Redesigning a minibinder for an MmcQ/YjbR family protein

The target was a putative DNA-binding protein of the MmcQ/YjbR family from Actinomycetota.

Target sequence: MGSSEWGRIRFVDRSVHEVLADETYPTPFGVGHAGGMIEELEELALSFPEAWPDEPWGDRVVKVGKKIFVFLGDTDRPVVTVKLPESRDHALSFPEAFPTRYGLGKHGWVTIFVDVVPEEERDVLFDFVEESYRAVATKTLVKRLDAQT

Starting binder sequence: EEEEEAEELAEAIFSILEETKSVEIAEKVLERIKSTGVNSKVARYFAILLQLFIQELEEEEEEEQ

Every structure and every effect on binding described here came from computation rather than experiment.

The first mutant put leucine in place of the binder's Ile48 and tyrosine in place of Leu52, which seemed in the prediction to diminish affinity sharply. Both positions lay on the third helix, where Ile48 had rested against the target's Pro56, Trp57 and Phe71, and Leu52 against its Ile68, Leu104 and Trp109. The mutant could not be placed reliably, so crowding by tyrosine's large ring was only a guess. The starting design remained the template, meaning the best design so far and the basis for the next mutant.

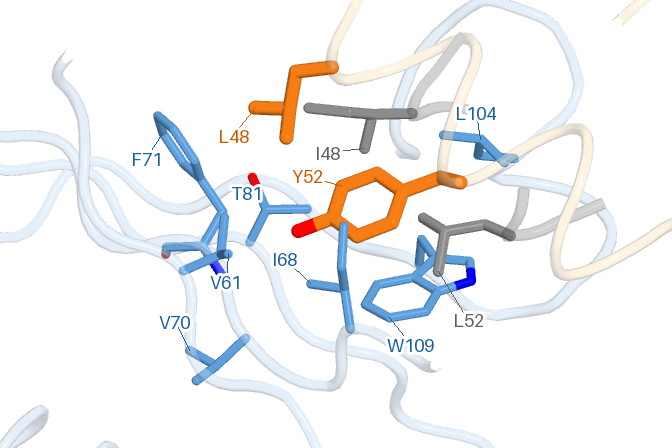
Leucine at 48 and tyrosine at 52 near Ile68, Phe71, Leu104 and Trp109, with old side chains gray, new ones orange and target residues blue. Throughout, dashed lines are the polar contacts of just the one model drawn; some don't hold up in repeat predictions, and the text doesn't count them.

Against the target, the mutant with proline in place of Glu18 and threonine in place of Ile48 was predicted to perform worse than the template. Glu18, on the first helix, had formed a salt bridge with the target's Lys106, which proline could not replace. The smaller Thr48 kept the target's Phe71 but lost Pro56 and Trp57. Proline also disrupts helices, so either change could have been responsible.

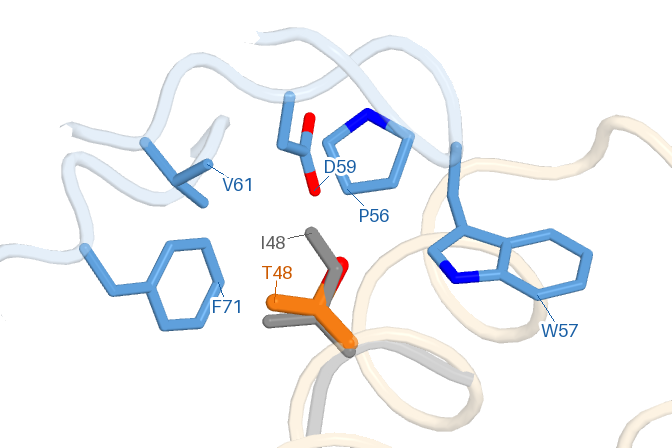
Threonine in place of Ile48, near the target's Pro56, Trp57 and Phe71.

With aspartate in place of Glu11 and valine in place of Phe46, binding was expected to stay flat. Position 11 traded packing against the target's Tyr102 for a salt bridge with Arg101, perhaps an even exchange. Position 46 only grazed Tyr102 with either side chain. The template was retained.

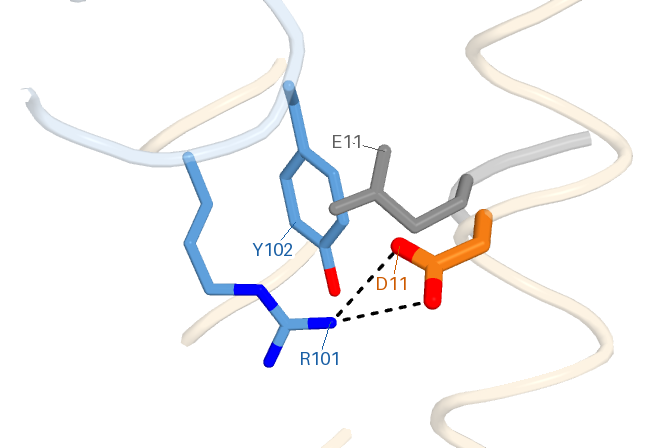
Aspartate in place of Glu11, beside the target's Arg101 and Tyr102.

Given leucine in place of both Phe14 and Glu18, the binder was modelled to grip the target less well. Both leucines lay against the target's Tyr102, but the salt bridge to Lys106 was gone. The new nonpolar contact apparently did not make up for losing a charge pair, an aromatic ring, or both.

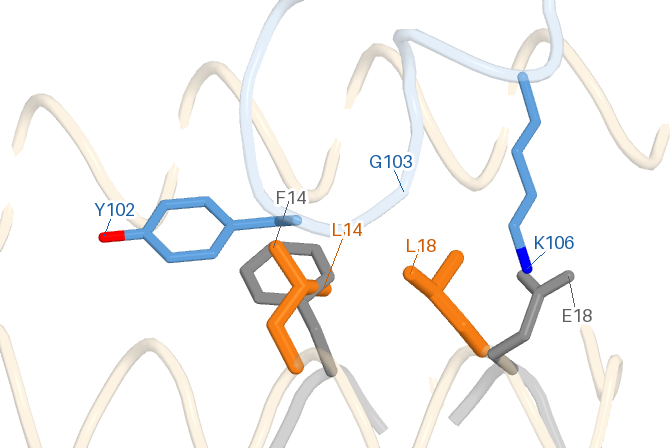
Leucines at 14 and 18, with the target's Tyr102, Gly103 and Lys106.

Glutamine in place of both Arg44 and Ala47, with phenylalanine in place of Glu56, seemed to lower the computed affinity. Both glutamines touched the target's Trp57, but neutral Gln44 could not keep arginine's salt bridge to Asp59. Glu56 had paired with the target's Lys83, hydrogen-bonded to Trp109 and leaned on His107; phenylalanine kept only the His107 contact. The binder also shifted, plausibly because it had lost polar anchors at both ends of this stretch of helix.

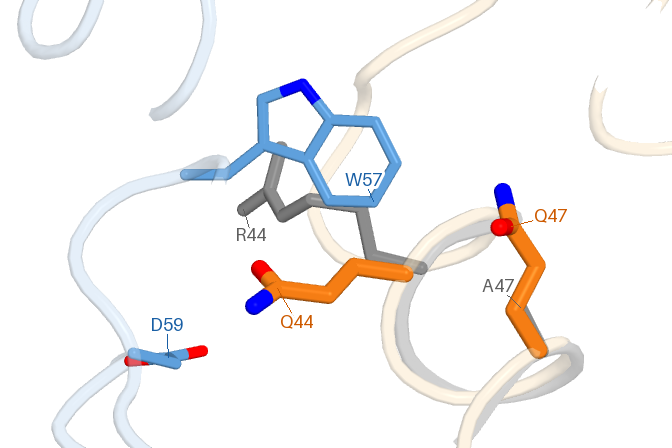
Glutamines at 44 and 47 near the target's Trp57 and Asp59, with the old binder laid onto the new pose.

The mutant carrying arginine in place of Glu56 and glycine in place of Glu58 fared worse than the template in the prediction. Arg56 hydrogen-bonded to the target's His107 but lost the links to Lys83 and Trp109, while Gly58 gave up a salt bridge to Lys66. The binder again moved. Removing acids that faced lysines probably hurt, and flexible glycine may also have loosened the helix.

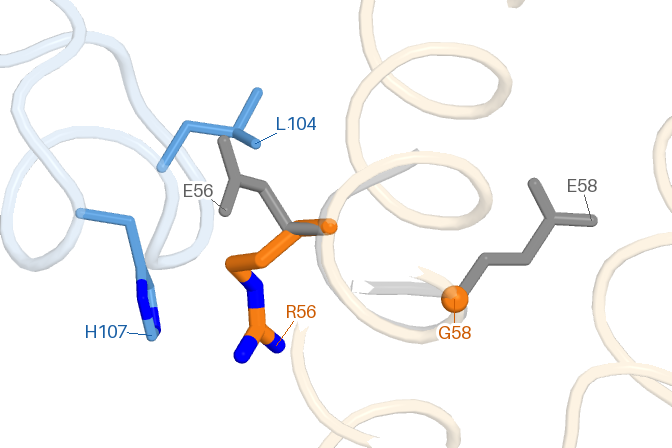
Arginine at 56 and glycine at 58, with the target's Leu104 and His107 and the old binder laid onto the new pose.

When leucine was put in place of Glu18, lysine in place of Gln55 and valine in place of Glu60, predicted binding went down steeply. Gln55 had lain against the target's Lys67 and Ile68 and hydrogen-bonded to the Ile68 backbone, whereas Glu60 had only brushed His107. No dependable arrangement emerged for the mutant. Repulsion between Lys55 and the target's nearby lysines was one possible cause, alongside the loss of Glu18's salt bridge.

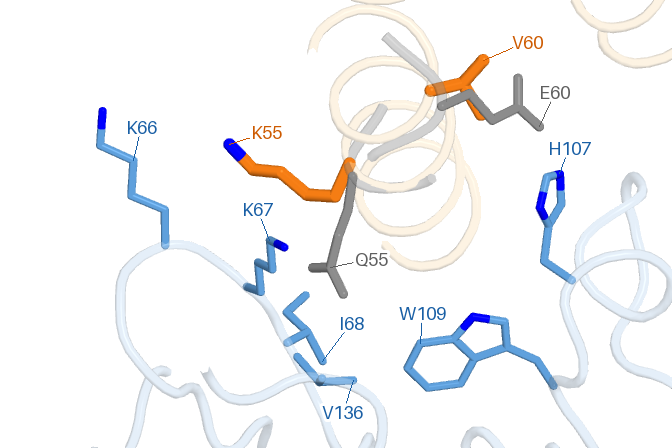
Lysine at 55 and valine at 60, near the target's Lys66, Lys67, Ile68 and His107.

With aspartate in place of both Glu7 and Glu11, the binder's modelled grip was about the same. Asp7 preserved the salt bridge to the target's Arg101 and added a hydrogen bond to Tyr102. Asp11 also paired with Arg101 while still touching Tyr102. This part of the first helix appeared to accept either length of acid, and the template stayed unchanged.

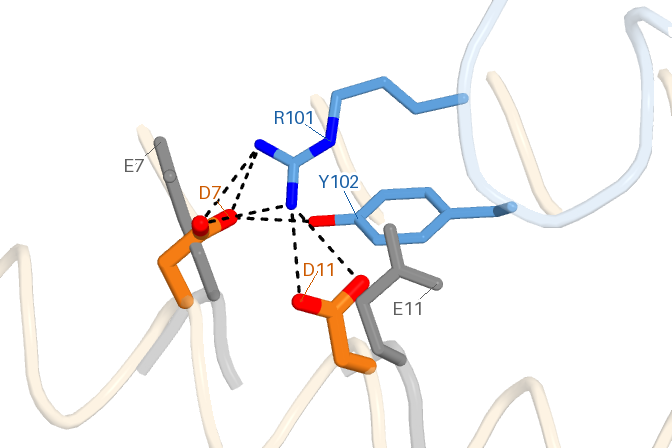
Aspartates at 7 and 11, beside the target's Arg101 and Tyr102.

Valine in place of Phe14, together with tryptophan in place of Leu49, appeared to diminish predicted affinity. Val14 still touched the target's Tyr102. Trp49 kept leucine's contacts with Thr100, Tyr102 and Leu104 and extended to Phe98 and Arg101, but the binder's Tyr45 lost its hold on Tyr102. The bulky ring may have displaced useful packing, or valine may have been too small to stand in for phenylalanine.

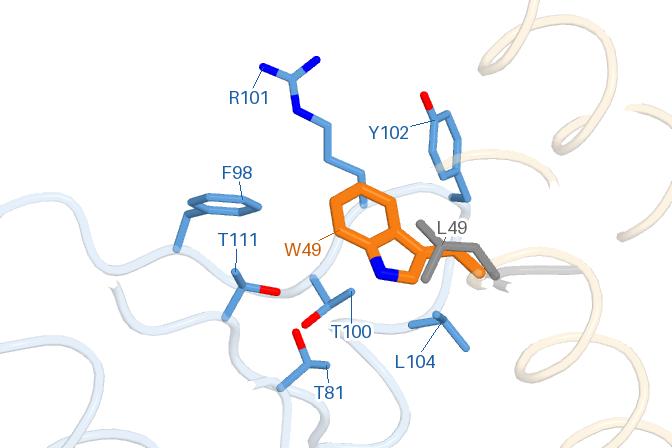
Tryptophan in place of Leu49, among the target's Phe98, Thr100, Arg101, Tyr102 and Leu104.

A mutant with lysine in place of Ala10, histidine in place of Leu49 and lysine in place of Glu62 was computed to perform on par with the template. In a shifted pose, Lys10 kept the target's Tyr102 and reached Val19, while His49 kept Tyr102 and exchanged Thr100 and Leu104 for Phe71. Lys62 sat near the like-charged Lys67 of the target, and the binder's Glu59 lost its salt bridge to Lys83. Gains and losses may have cancelled, and none of the changes was kept.

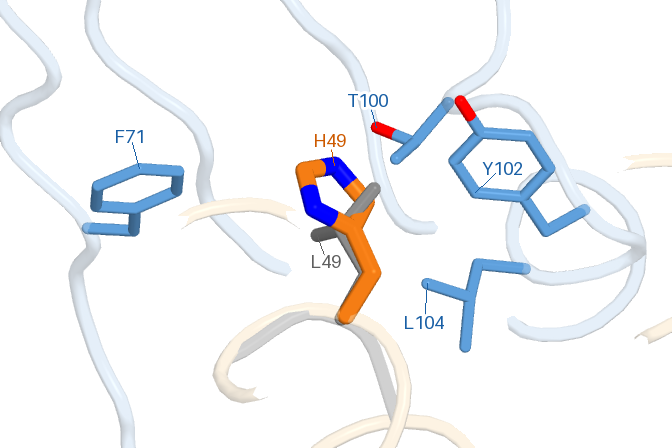
Histidine in place of Leu49 near the target's Phe71, Thr100, Tyr102 and Leu104, with the old binder laid onto the new pose.

Once aspartate was in place of Glu11 and glutamate in place of Phe14, binding was expected to go down. Asp11 again paired with the target's Arg101. Glu14 touched Tyr102 and hydrogen-bonded to the backbone of Tyr102 and Gly103, but the binder's Tyr45 and Leu49 lost contact with Tyr102 and Thr100, respectively. Since Asp11 had been tolerated in earlier mutants, suspicion fell on swapping an aromatic ring for a charge at 14.

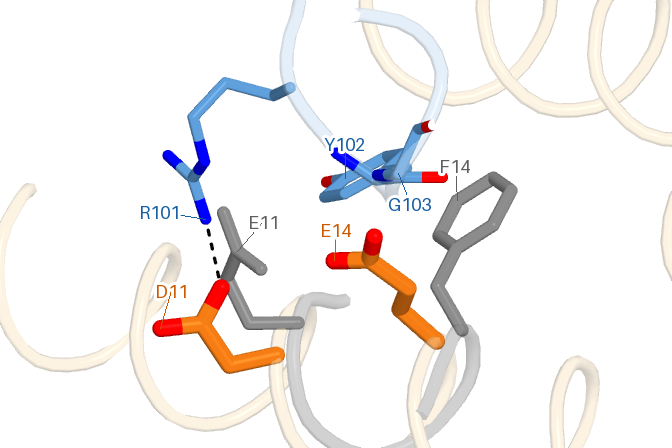
Aspartate at 11 and glutamate at 14, with the target's Arg101, Tyr102 and Gly103.

With tryptophan in place of Leu52 and valine in place of Glu56, the binder had a weaker predicted hold. Trp52 kept leucine's partners and added the target's Phe71 and Thr81, while Val56 lay against Leu104 and His107 without glutamate's bonds to Lys83 and Trp109. Farther along the helix, the binder's Lys41 and Arg44 lost salt bridges to Asp76 and Asp59. Filling more space evidently did not offset these losses.

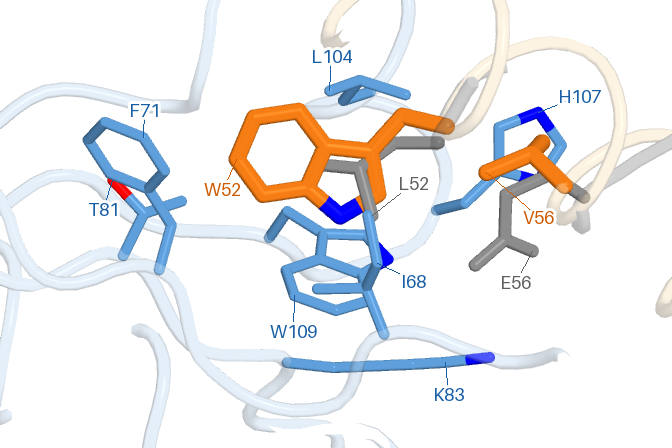
Tryptophan at 52 and valine at 56, near the target's Ile68, Phe71, Lys83, His107 and Trp109.

Leucine in place of Phe14, arginine in place of Lys34 and alanine in place of Leu52 seemed to reduce the modelled affinity. Leu14 still met the target's Tyr102, and Arg34, on the second helix, made fuller contact with Trp57 than lysine had. Ala52 touched Phe71 and Leu104 but no longer reached Ile68 or Trp109. It may have left this nonpolar patch underfilled, although Leu14 had also featured in an earlier unsuccessful mutant.

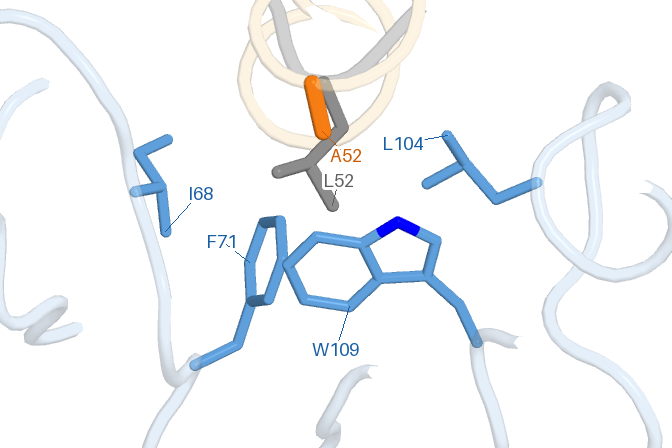
Alanine in place of Leu52, with the target's Ile68, Phe71, Leu104 and Trp109.

Against the target, the mutant with methionine in place of both Ala47 and Leu49 was predicted to outperform the template. Met47 offered a longer side chain to the target's Trp57, which alanine had already touched. Met49 retained Tyr102 and Leu104 and traded Thr100 for Phe71. Flexible, sulfur-containing methionine often fits well against aromatic rings, which could explain a gain at either position. This mutant became the template.

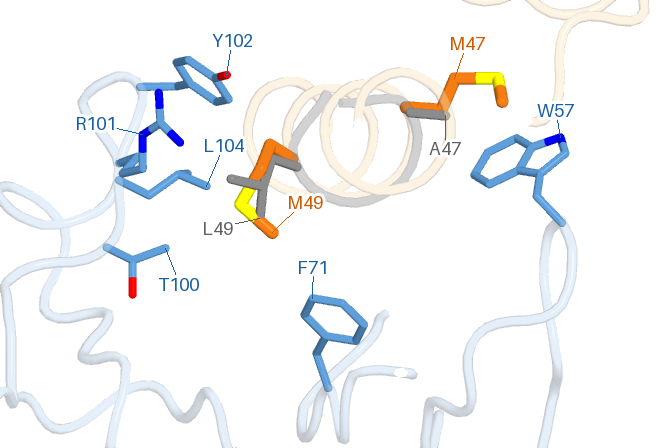
Methionines at 47 and 49, among the target's Trp57, Phe71, Tyr102 and Leu104.

When valine was put in place of Ala26 and isoleucine in place of Leu52, computed binding went up. Position 26, on the second helix, had no lasting contact with the target before or after. Ile52 met the same Ile68, Leu104 and Trp109 as leucine, and the binder's neighboring Phe53 now settled against Leu104. A subtly better fit at 52 was plausible, but an indirect effect of Val26 could not be excluded. Both changes joined the template.

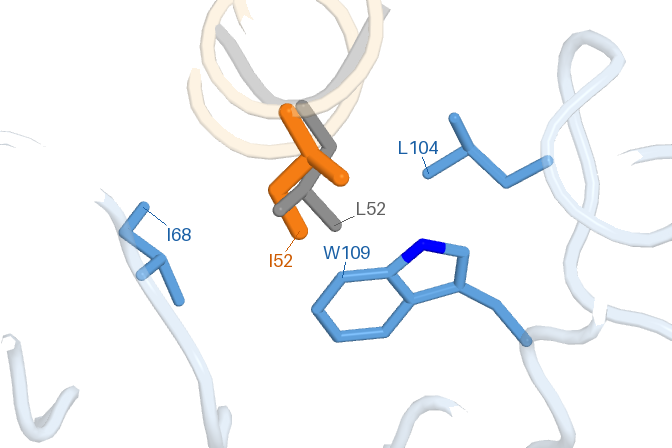
Isoleucine in place of Leu52, beside the target's Ile68, Leu104 and Trp109.

With asparagine in place of Glu7 and phenylalanine in place of Gln55, the binder was expected to grip far less well than the new template. Asn7 touched the target's Arg101 and hydrogen-bonded to Tyr102, but lacked the charge for a salt bridge. Phe55 lay against Lys66 and Lys67, unable to supply glutamine's hydrogen bond to the Ile68 backbone, and the binder's Gln51 lost contact with Ile68. This echoed the large drop with Lys55, suggesting that the backbone bond mattered, though neither change was tested alone.

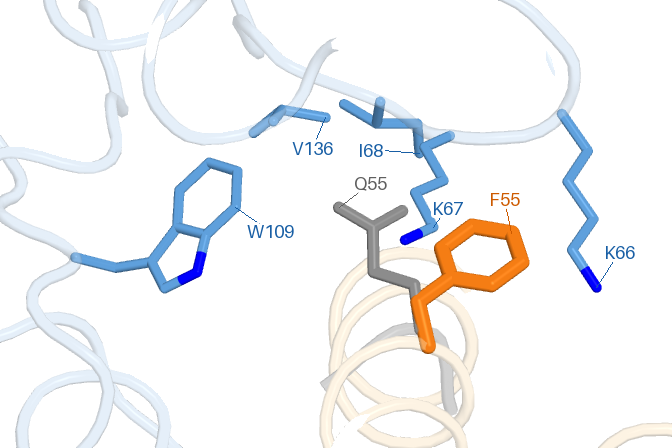
Phenylalanine in place of Gln55, near the target's Lys66, Lys67 and Ile68.

Histidine in place of Ala10, valine in place of Leu30 and threonine in place of Ile48 together seemed to enhance predicted affinity. His10 brought a ring to the target's Tyr102, and Val30 stayed against Trp57. Thr48 again kept only Phe71, while the binder's Val38 gained contact with Trp57 and Lys41 packed against Asp76. Threonine had earlier fared poorly alongside Pro18, so either proline had been the problem or the new surroundings suited threonine better. All three changes were carried into the template.

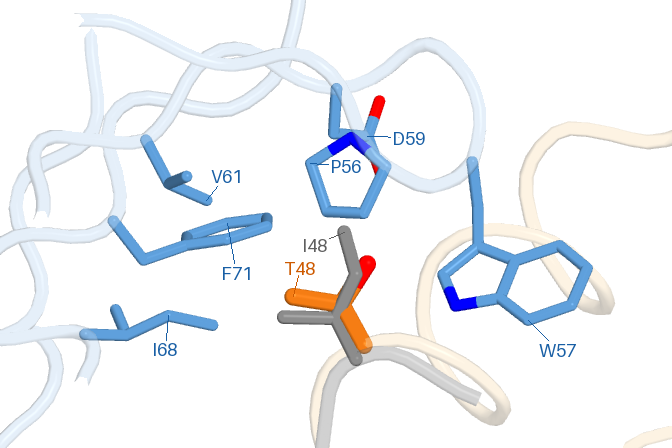
Threonine in place of Ile48, with the target's Pro56, Trp57, Ile68 and Phe71.

The mutant with glutamate in place of Phe14, glutamine in place of Ile25 and aspartate in place of Gln51 performed far worse than the template in the prediction. Glu14 again hydrogen-bonded to the backbone of the target's Tyr102, and position 25 stayed clear of the target. Asp51 exchanged packing on Pro56 and Ile68 for a hydrogen bond to Trp57. The binder shifted, breaking the salt bridges from its Glu11 to Arg101 and Glu18 to Lys106. Charges on these largely nonpolar surfaces were the likely trouble, though Gln25 might also have unsettled the fold.

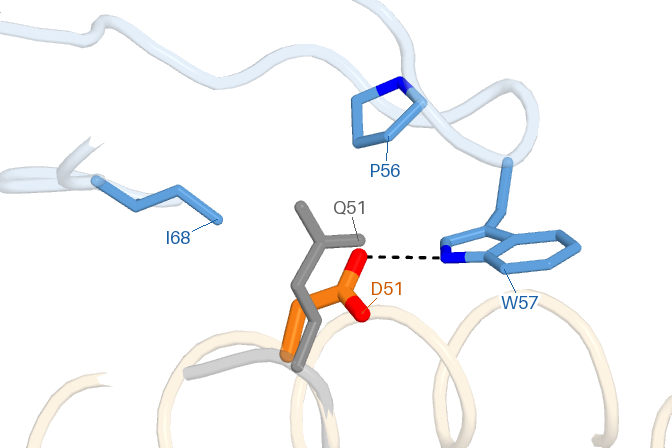
Aspartate in place of Gln51 near the target's Pro56, Trp57 and Ile68, with the old binder laid onto the new pose.

The best design overall was therefore the template carrying His10, Val26, Val30, Met47, Thr48, Met49 and Ile52. It was predicted to bind far better than the starting design, with a confidently modelled interface.

Final binder sequence: EEEEEAEELHEAIFSILEETKSVEIVEKVVERIKSTGVNSKVARYFMTMLQIFIQELEEEEEEEQ

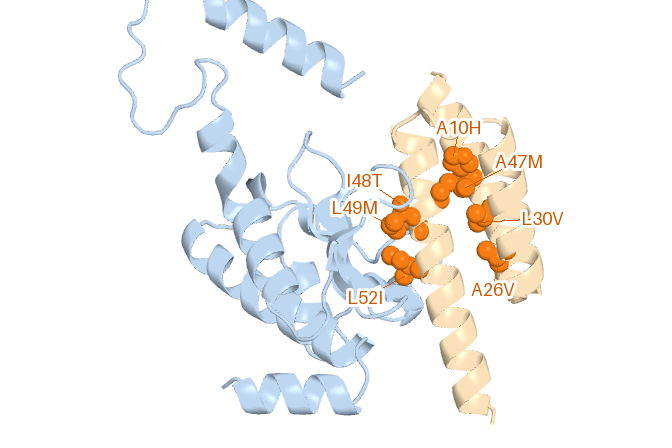
The whole final complex, with the target pale blue, the binder pale orange and side chains that differ from the start as orange spheres.

The predictions favored a binder whose third helix laid moderately sized, mostly nonpolar side chains across the target's aromatic surface, although changes always came in groups and individual preferences remained inferences. Methionine suited position 47 against Trp57 and position 49 against Phe71, Tyr102 and Leu104, with the binder's Tyr45 and Thr48 also covering Phe71. Isoleucine suited position 52 against Ile68, Leu104 and Trp109. From the first helix, Phe14 was best kept against the target's Tyr102, and histidine fitted beside it at 10.

Around this core, the predictions favored matched polar groups: acids at 7 and 11 for the target's Arg101, Glu18 for Lys106, and the basic Lys41 and Arg44 for the aspartates at 59, 74 and 76. They also favored keeping Gln51 against Pro56 and Ile68, Gln55 for the Ile68 backbone, and Glu56 for Lys83 and Trp109. They weighed against large rings or alanine at 52, tryptophan at 49, acids at 14 or 51, proline at 18, and any replacement that gave up the polar bonds at 55 or 56, even when it touched more of the target.